# Fitting a nanobody to a DUF3072 domain

How can a binder cover greasy side chains when charged and polar groups sit right beside them? Burying hydrocarbon is favorable, but a polar group that loses its water needs a new partner. That was the problem at this mostly helical site on a DUF3072 domain-containing protein from Rhodobacterales.

The target sequence: MQEEDPTDKILAFARHVGREGDAPETIARKRGWIDAAGRPTDEGHELLRSIEEQKAQDAVYRLDP

The starting nanobody: EVQLVESGGGLVQAGGSLRLSCAASGFTYSPTYYGWYRQAPGKQRVVVASIIVAGRPLYSNSVKGRFTISRDNAKNTVYLQMNSLKPEDTAVYYCAKTEHRLRNGTWSSSIYWGQGTQVTVSS

Folding the sequences together gives this model.
Amino acid sequence: MQEEDPTDKILAFARHVGREGDAPETIARKRGWIDAAGRPTDEGHELLRSIEEQKAQDAVYRLDP
Amino acid sequence: EVQLVESGGGLVQAGGSLRLSCAASGFTYSPTYYGWYRQAPGKQRVVVASIIVAGRPLYSNSVKGRFTISRDNAKNTVYLQMNSLKPEDTAVYYCAKTEHRLRNGTWSSSIYWGQGTQVTVSS
């Protein structure tokens, strides 16, 4: 299964928390998740890690009877 | 259950300072936003400041340079330091927590509100 690009994951979250008409890149830069070149920052990687932690928690809960 | 308890509101003279606190309990899914909102009489509730676990805080233009949002992870508490207060800052201030979930490729969110704390700035 092909992994989604880290930048695309960040931008998808930025789109989710943004308003209609806001550019996801603008939101991500304001929050410091991507740099001027559009590459993930340390904060952007921290955001990605928190999303993966949520997925792991959901998987554990689904395994319980 | 998620519970949010605000404190630190009160009456202060213009030019003064107040520090609001929001103690959160209950389970938390990341990523999570915390925000301070305010509602003046006869107006809509509007965001004042917001912070997320991994990112820079954002502020409304009316409070930039005067208000600071911060988080103490060990105490699960969010703060709003309000300096250089003006009469137009008079409002009920609410703490809000927004949890964001990704399920089946779709993001959703749930928002939880505190009961609010009154801030009154006299001239």

All structures and binding effects here were predicted by a model, and experiments might tell a different story. Each mutant was compared with the template, the best design up to that point. Swaps always refer to the binder, and numbering is sequential along each chain rather than by an antibody scheme.

## 1. Ser30→Gly and Pro31→Ile

With Ser30→Gly and Pro31→Ile in CDR1, the first binding loop, the mutant outperformed the start in silico and became the template. Isoleucine kept proline's contacts with target Phe13, Leu47 and Ile51 and added target Ser50. Glycine gave up that serine contact and a backbone hydrogen bond to target Gln54. Fuller nonpolar coverage or a freer backbone may have helped.

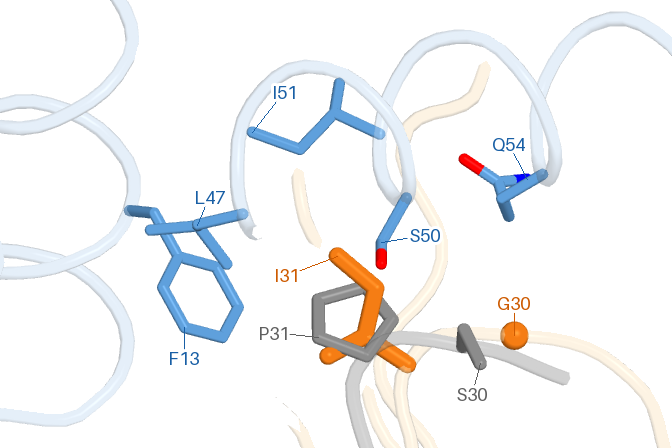
Pro31→Ile and Ser30→Gly, with old side chains gray, new ones orange, and target Phe13, Leu47, Ser50, Ile51 and Gln54 blue. Only one of the repeated predictions is pictured each time, with dashes for its possible hydrogen bonds; a bond that most other predictions lack is treated as absent in the text.

## 2. His100→Asn and Trp107→Leu

In CDR3, His100→Asn with Trp107→Leu scored far below the template. The histidine had lain against target Phe13, His16 and Val17, and the tryptophan against target Phe13, His16 and Ile51. The mutant could not be placed reliably, so the cost of removing both rings could only be inferred from those old contacts.

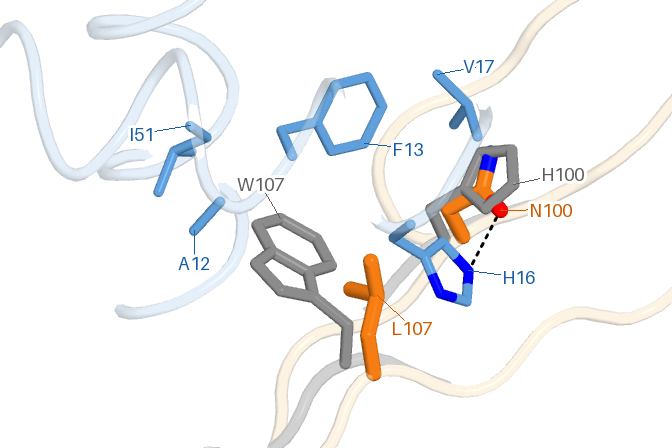
His100→Asn and Trp107→Leu beside target Phe13, His16, Val17 and Ile51.

## 3. Tyr29→Phe and Ser50→Val

Tyr29→Phe in CDR1 and Ser50→Val in CDR2 were together predicted to diminish binding sharply. The tyrosine had hydrogen-bonded to target Asp58 and the serine to target Arg31. Each swap removed a hydroxyl, but no trustworthy complex emerged to suggest which loss mattered.

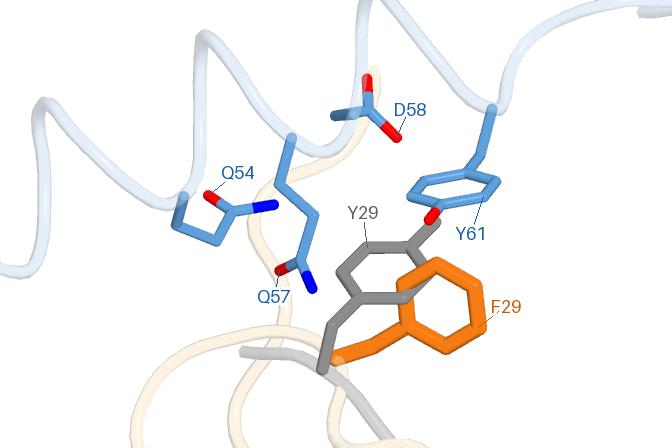
Tyr29→Phe with target Gln54, Gln57, Asp58 and Tyr61.

## 4. Ala54→Arg and Ser109→Leu

The mutant carrying Ala54→Arg in CDR2 and Ser109→Leu in CDR3 underperformed in silico. Arginine preserved alanine's contacts with target Trp33, Glu46 and Leu47 and added a hydrogen bond to target Ser50. Leucine lost serine's faint touch on target His16, and binder Tyr29 let go of target Asp58 and Tyr61. The extra hydrogen bond apparently did not cover the costs.

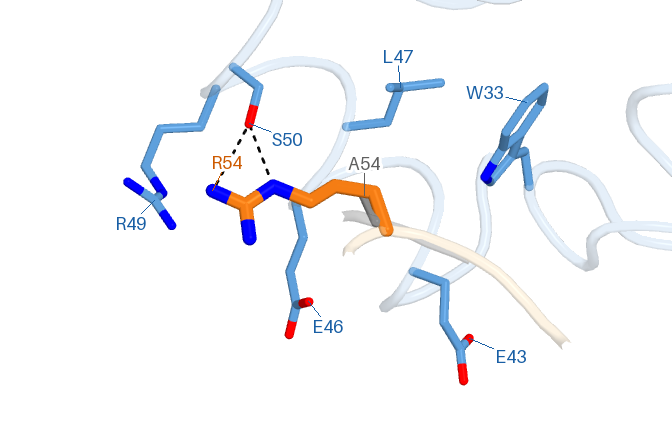
Ala54→Arg among target Trp33, Glu46, Leu47 and Ser50.

## 5. Tyr33→Glu and His100→Tyr

Pairing Tyr33→Glu in CDR1 with His100→Tyr was predicted to boost binding, and both were carried forward. Glutamate replaced a hydrogen bond and packing against target Arg31 with a salt bridge, a natural match for that positive charge. The new tyrosine still covered target Phe13, His16 and Val17, though without histidine's hydrogen bond. Charge pairing was a plausible source of the gain, but neither swap was tested alone.

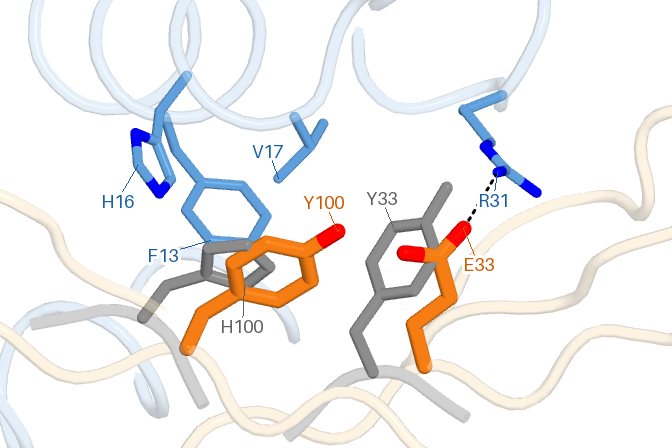
His100→Tyr and Tyr33→Glu with target Phe13, His16, Val17 and Arg31.

## 6. Arg56→Gln and Trp107→Val

Arg56→Gln in CDR2, combined with Trp107→Val, underperformed badly in silico. Glutamine kept the main-chain bonds to target Arg31 but lost arginine's bonds to the backbone of target Arg29 and Lys30. Tryptophan had spanned target Phe13, His16, Ile51 and Gln54, of which valine reached only His16. A small branched side chain probably could not replace so broad a ring.

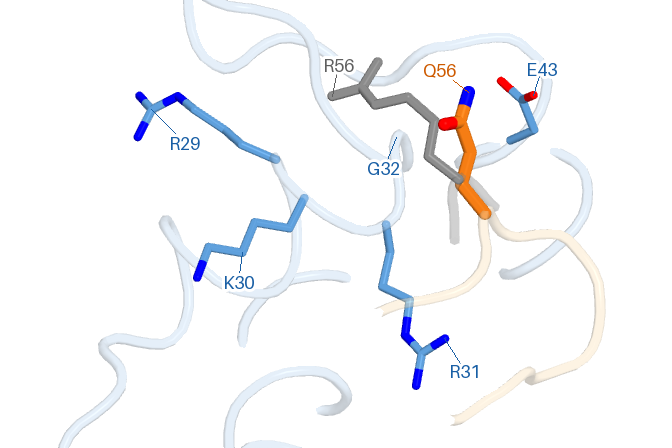
Arg56→Gln beside target Arg29, Lys30, Arg31 and Gly32.

## 7. Ile52→Tyr and Gly55→Met

Two CDR2 swaps, Ile52→Tyr and Gly55→Met, together scored far below the template. Tyrosine gained a hydrogen bond to target Arg31 but lost isoleucine's contact with target Val17, and methionine settled against target Trp33. Meanwhile, binder Ser50 and Ala54 lost their hydrogen bonds to target Arg31 and Trp33, respectively. The added bulk may have pried the loop out of position.

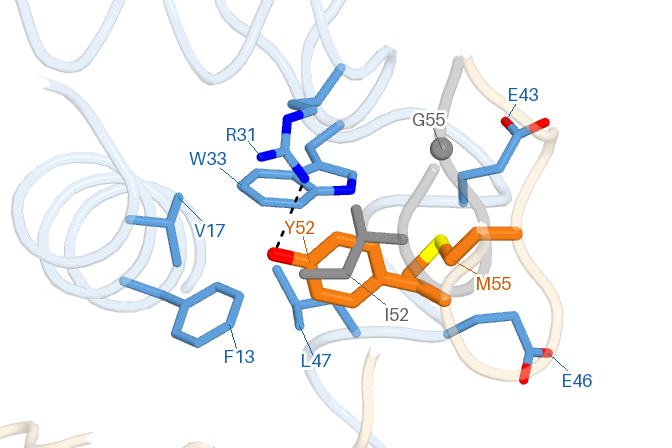
Ile52→Tyr and Gly55→Met near target Phe13, Val17, Arg31 and Trp33.

## 8. Glu33→Asp and Arg101→Tyr

Glu33→Asp with Arg101→Tyr in CDR3 scored about level with the template, which was retained. Aspartate, one methylene shorter, lost the salt bridge to target Arg31, while binder position 101 only grazed target Gln54 either way. The bridge itself therefore seemed dispensable.

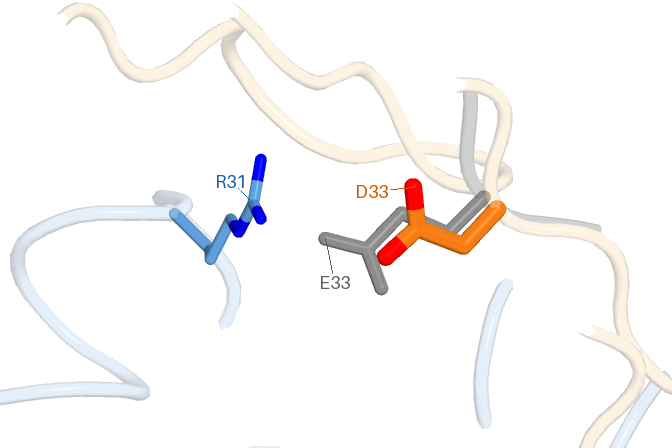
Glu33→Asp opposite target Arg31.

## 9. Arg56→His and Ser109→Asn

Arg56→His and Ser109→Asn left predicted binding essentially unchanged and were not kept. Histidine lost the bonds to target Arg29 and Lys30, held the main-chain bonds to target Arg31, and leaned on target Gly32. Asparagine, like serine, merely brushed target His16. Since the arginine could be spared, mutant 6 had more likely suffered from losing its tryptophan.

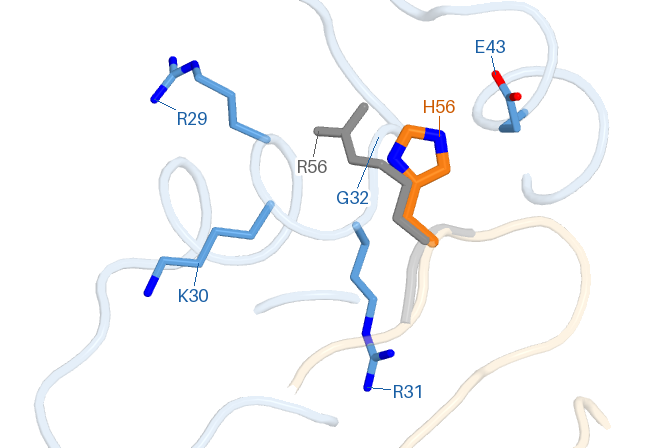
Arg56→His alongside target Arg29, Lys30, Arg31 and Gly32.

## 10. Tyr100→His and Ser109→Gln

Tyr100→His together with Ser109→Gln scored above the template and replaced it. Histidine covered the same patch as tyrosine and restored the hydrogen bond to target His16. Glutamine, longer than serine, now rested against that same target residue. Engaging it with two side chains may have outweighed a lost backbone bond from binder Leu102 to target Gln54.

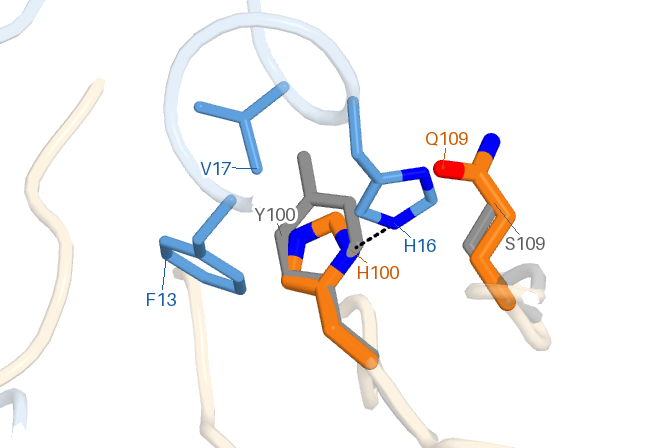
Tyr100→His and Ser109→Gln with target Phe13, His16 and Val17.

## 11. His100→Val and Arg101→Thr

The neighboring swaps His100→Val and Arg101→Thr were predicted to diminish binding. Valine still met target Phe13 and Val17 but neither packed against nor bonded to target His16. Threonine stayed as peripheral as arginine had been. This suggested that a small hydrocarbon at binder position 100 served only the greasy part of the patch.

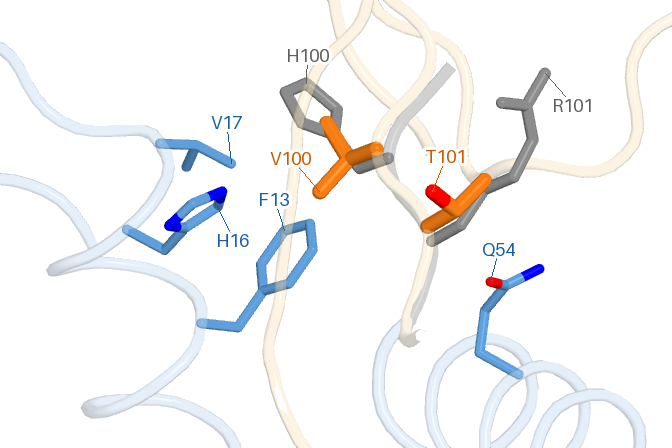
His100→Val and Arg101→Thr near target Phe13, His16, Val17 and Gln54.

## 12. Tyr29→Pro and Ala54→Gly

With Tyr29→Pro and Ala54→Gly, the mutant underperformed in silico. Proline scarcely reached target Gln57, where tyrosine had rested. Glycine lost alanine's backbone bond to target Trp33 and its contact with target Glu46, both of which passed to binder Val53. Binder Ile31 and Glu33 also lost contacts, so altered backbone preferences may have shifted both loops.

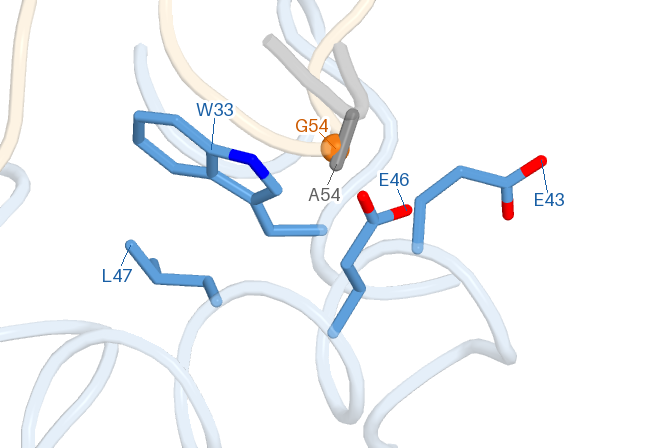
Ala54→Gly beside target Trp33, Glu43, Glu46 and Leu47.

## 13. Gly55→Glu and His100→Ser

Gly55→Glu plus His100→Ser scored far below the template. Serine still hydrogen-bonded to target His16 but gave up all the ring's packing, so the bond alone seemed insufficient. Glutamate found no stable partner where glycine had skimmed target Arg31 and Trp33, and it may have added a penalty of its own.

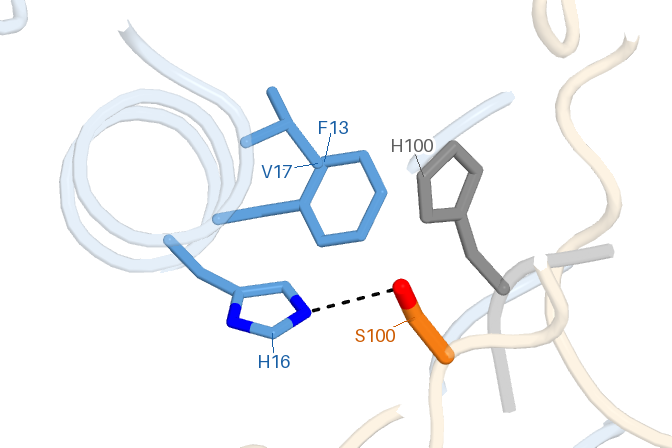
His100→Ser facing target Phe13, His16 and Val17.

## 14. Tyr29→Thr and Gly30→Leu

Back in CDR1, Tyr29→Thr with Gly30→Leu was predicted to diminish binding. Threonine largely lost tyrosine's contact with target Gln57, while leucine packed against target Gln54, which glycine had hardly met. Binder Ile31 lost target Leu47 and Gln54, and the salt bridge to target Arg31 disappeared. Leucine may have gained its contact at its neighbor's expense.

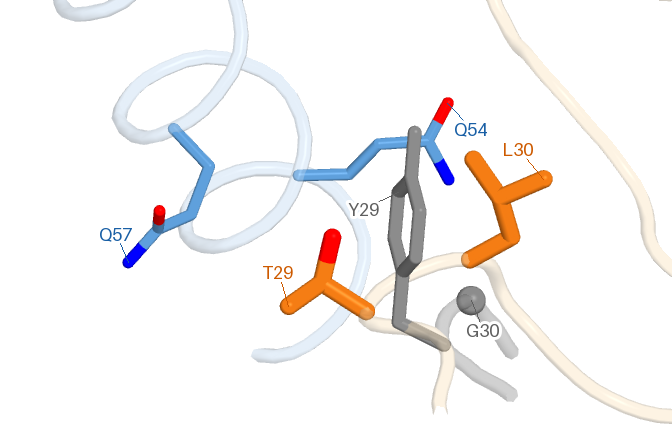
Tyr29→Thr and Gly30→Leu with target Gln54 and Gln57.

## 15. Gly30→Asn and His100→Asn

The combination of Gly30→Asn and His100→Asn scored below the template. Binder Asn30 added no firm contact, and binder Asn100 kept target Phe13 and His16, hydrogen bond included, but missed target Val17. As in mutant 14, a side chain at binder position 30 coincided with looser packing by Ile31 next door, so either swap could have been responsible.

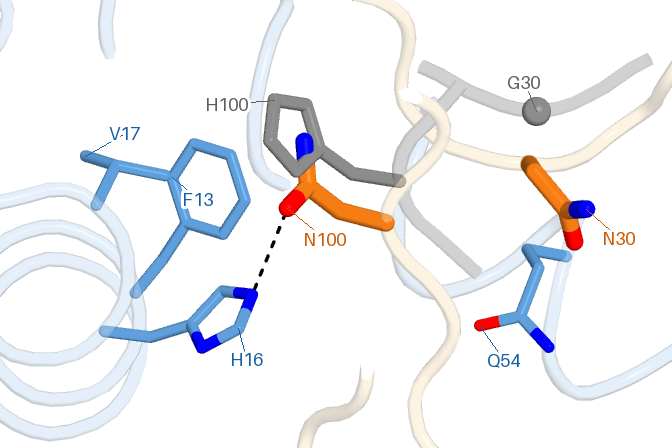
His100→Asn and Gly30→Asn near target Phe13, His16, Val17 and Gln54.

## 16. Leu58→Glu and Ser108→Glu

Leu58→Glu in CDR2 and Ser108→Glu in CDR3 roughly matched the template in silico and were not adopted. Binder Glu58 lay against target Lys30 and Arg31 as leucine had, without forming a salt bridge, and binder Glu33 lost its own. Binder position 108 stayed at the fringe of target His16. Extra negative charge brought no evident reward.

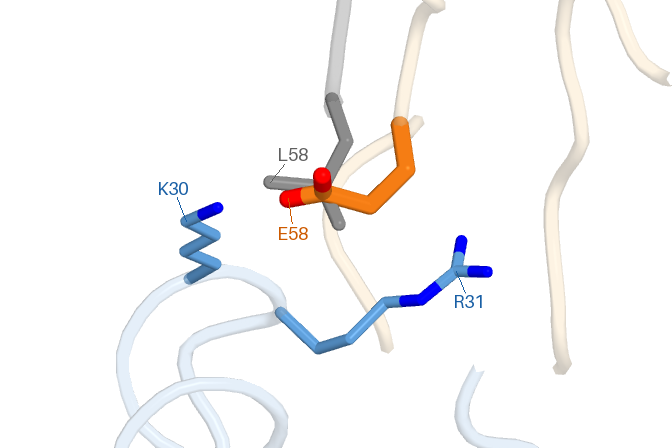
Leu58→Glu beside target Lys30 and Arg31.

## 17. Arg103→Met and Trp107→Asp

In CDR3, Arg103→Met with Trp107→Asp was predicted to diminish binding greatly. Methionine traded arginine's contact with target Tyr61 for target Asp58 and Arg62. Aspartate retained only a glancing contact with target His16 from tryptophan's whole footprint. A short, charged side chain was presumably a poor partner for target Phe13 and Ile51.

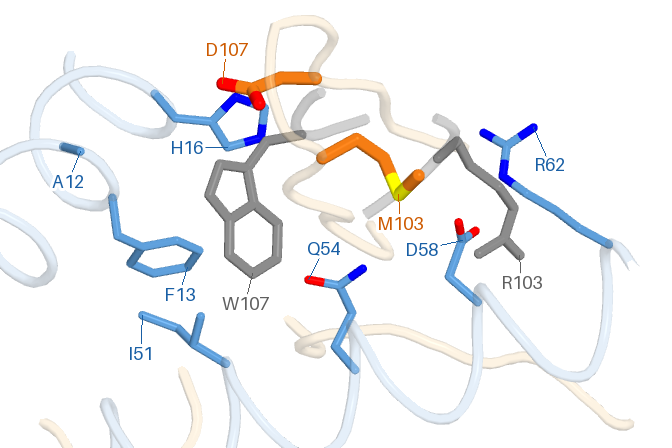
Trp107→Asp and Arg103→Met with target Phe13, His16, Ile51, Gln54, Asp58 and Arg62.

## 18. Ala54→Glu and Arg56→Phe

Ala54→Glu and Arg56→Phe together scored about the same as the template, which stayed in place. Glutamate kept alanine's contacts with target Trp33 and Glu46. Phenylalanine lost the bonds to target Arg29 and Lys30, preserved those to target Arg31, and touched target Gly32. Both positions seemed to work largely through their backbones.

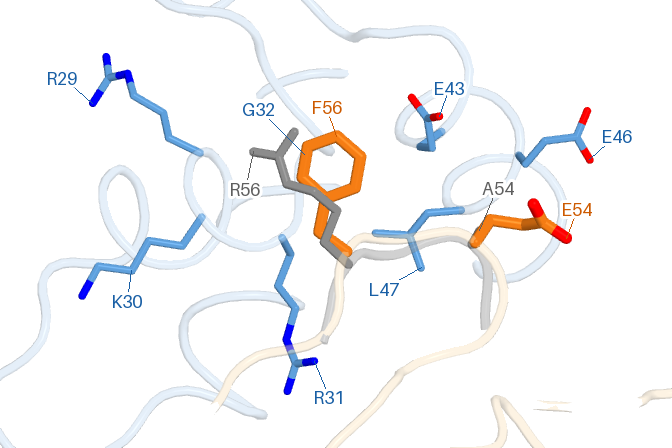
Arg56→Phe and Ala54→Glu near target Arg29, Lys30, Arg31, Gly32 and Glu46.

## What the target asked of a binder

The best design overall was mutant 10, which scored far above the start and carried Ser30→Gly, Pro31→Ile, Tyr33→Glu and Ser109→Gln.

Its sequence: EVQLVESGGGLVQAGGSLRLSCAASGFTYGITEYGWYRQAPGKQRVVVASIIVAGRPLYSNSVKGRFTISRDNAKNTVYLQMNSLKPEDTAVYYCAKTEHRLRNGTWSQSIYWGQGTQVTVSS

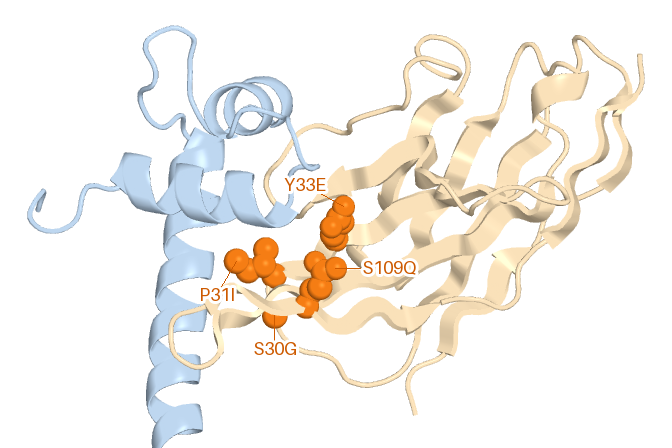
The whole final complex, with the target pale blue, the binder pale orange, and side chains that differ from the start as orange spheres.

Because swaps came in pairs, preferences at single positions remained inferences. Above all, the predictions favored broad coverage of target Phe13, His16, Val17, Leu47 and Ile51. The binder supplied it with aliphatic Ile31 and Ile52, the large ring of Trp107, and His100, which both packed and hydrogen-bonded, supported by Gln109. Tyrosine also appeared workable at binder position 100.

Around target Arg31 and Trp33, the predictions favored intact hydrogen bonds from binder Ser50 and the backbones of binder residues 54 and 56. An acidic residue suited binder position 33, even without its salt bridge. Binder positions 56 and 58 tolerated quite different side chains, and position 54 accepted glutamate, although mutants with arginine or glycine there fell behind.

The predictions disfavored binders that replaced Tyr29, put side chains on Gly30 or Gly55, enlarged Ile52, or traded the rings at positions 100 and 107 for small side chains. Even a new hydrogen bond did not rescue a mutant that had disturbed the surrounding fit.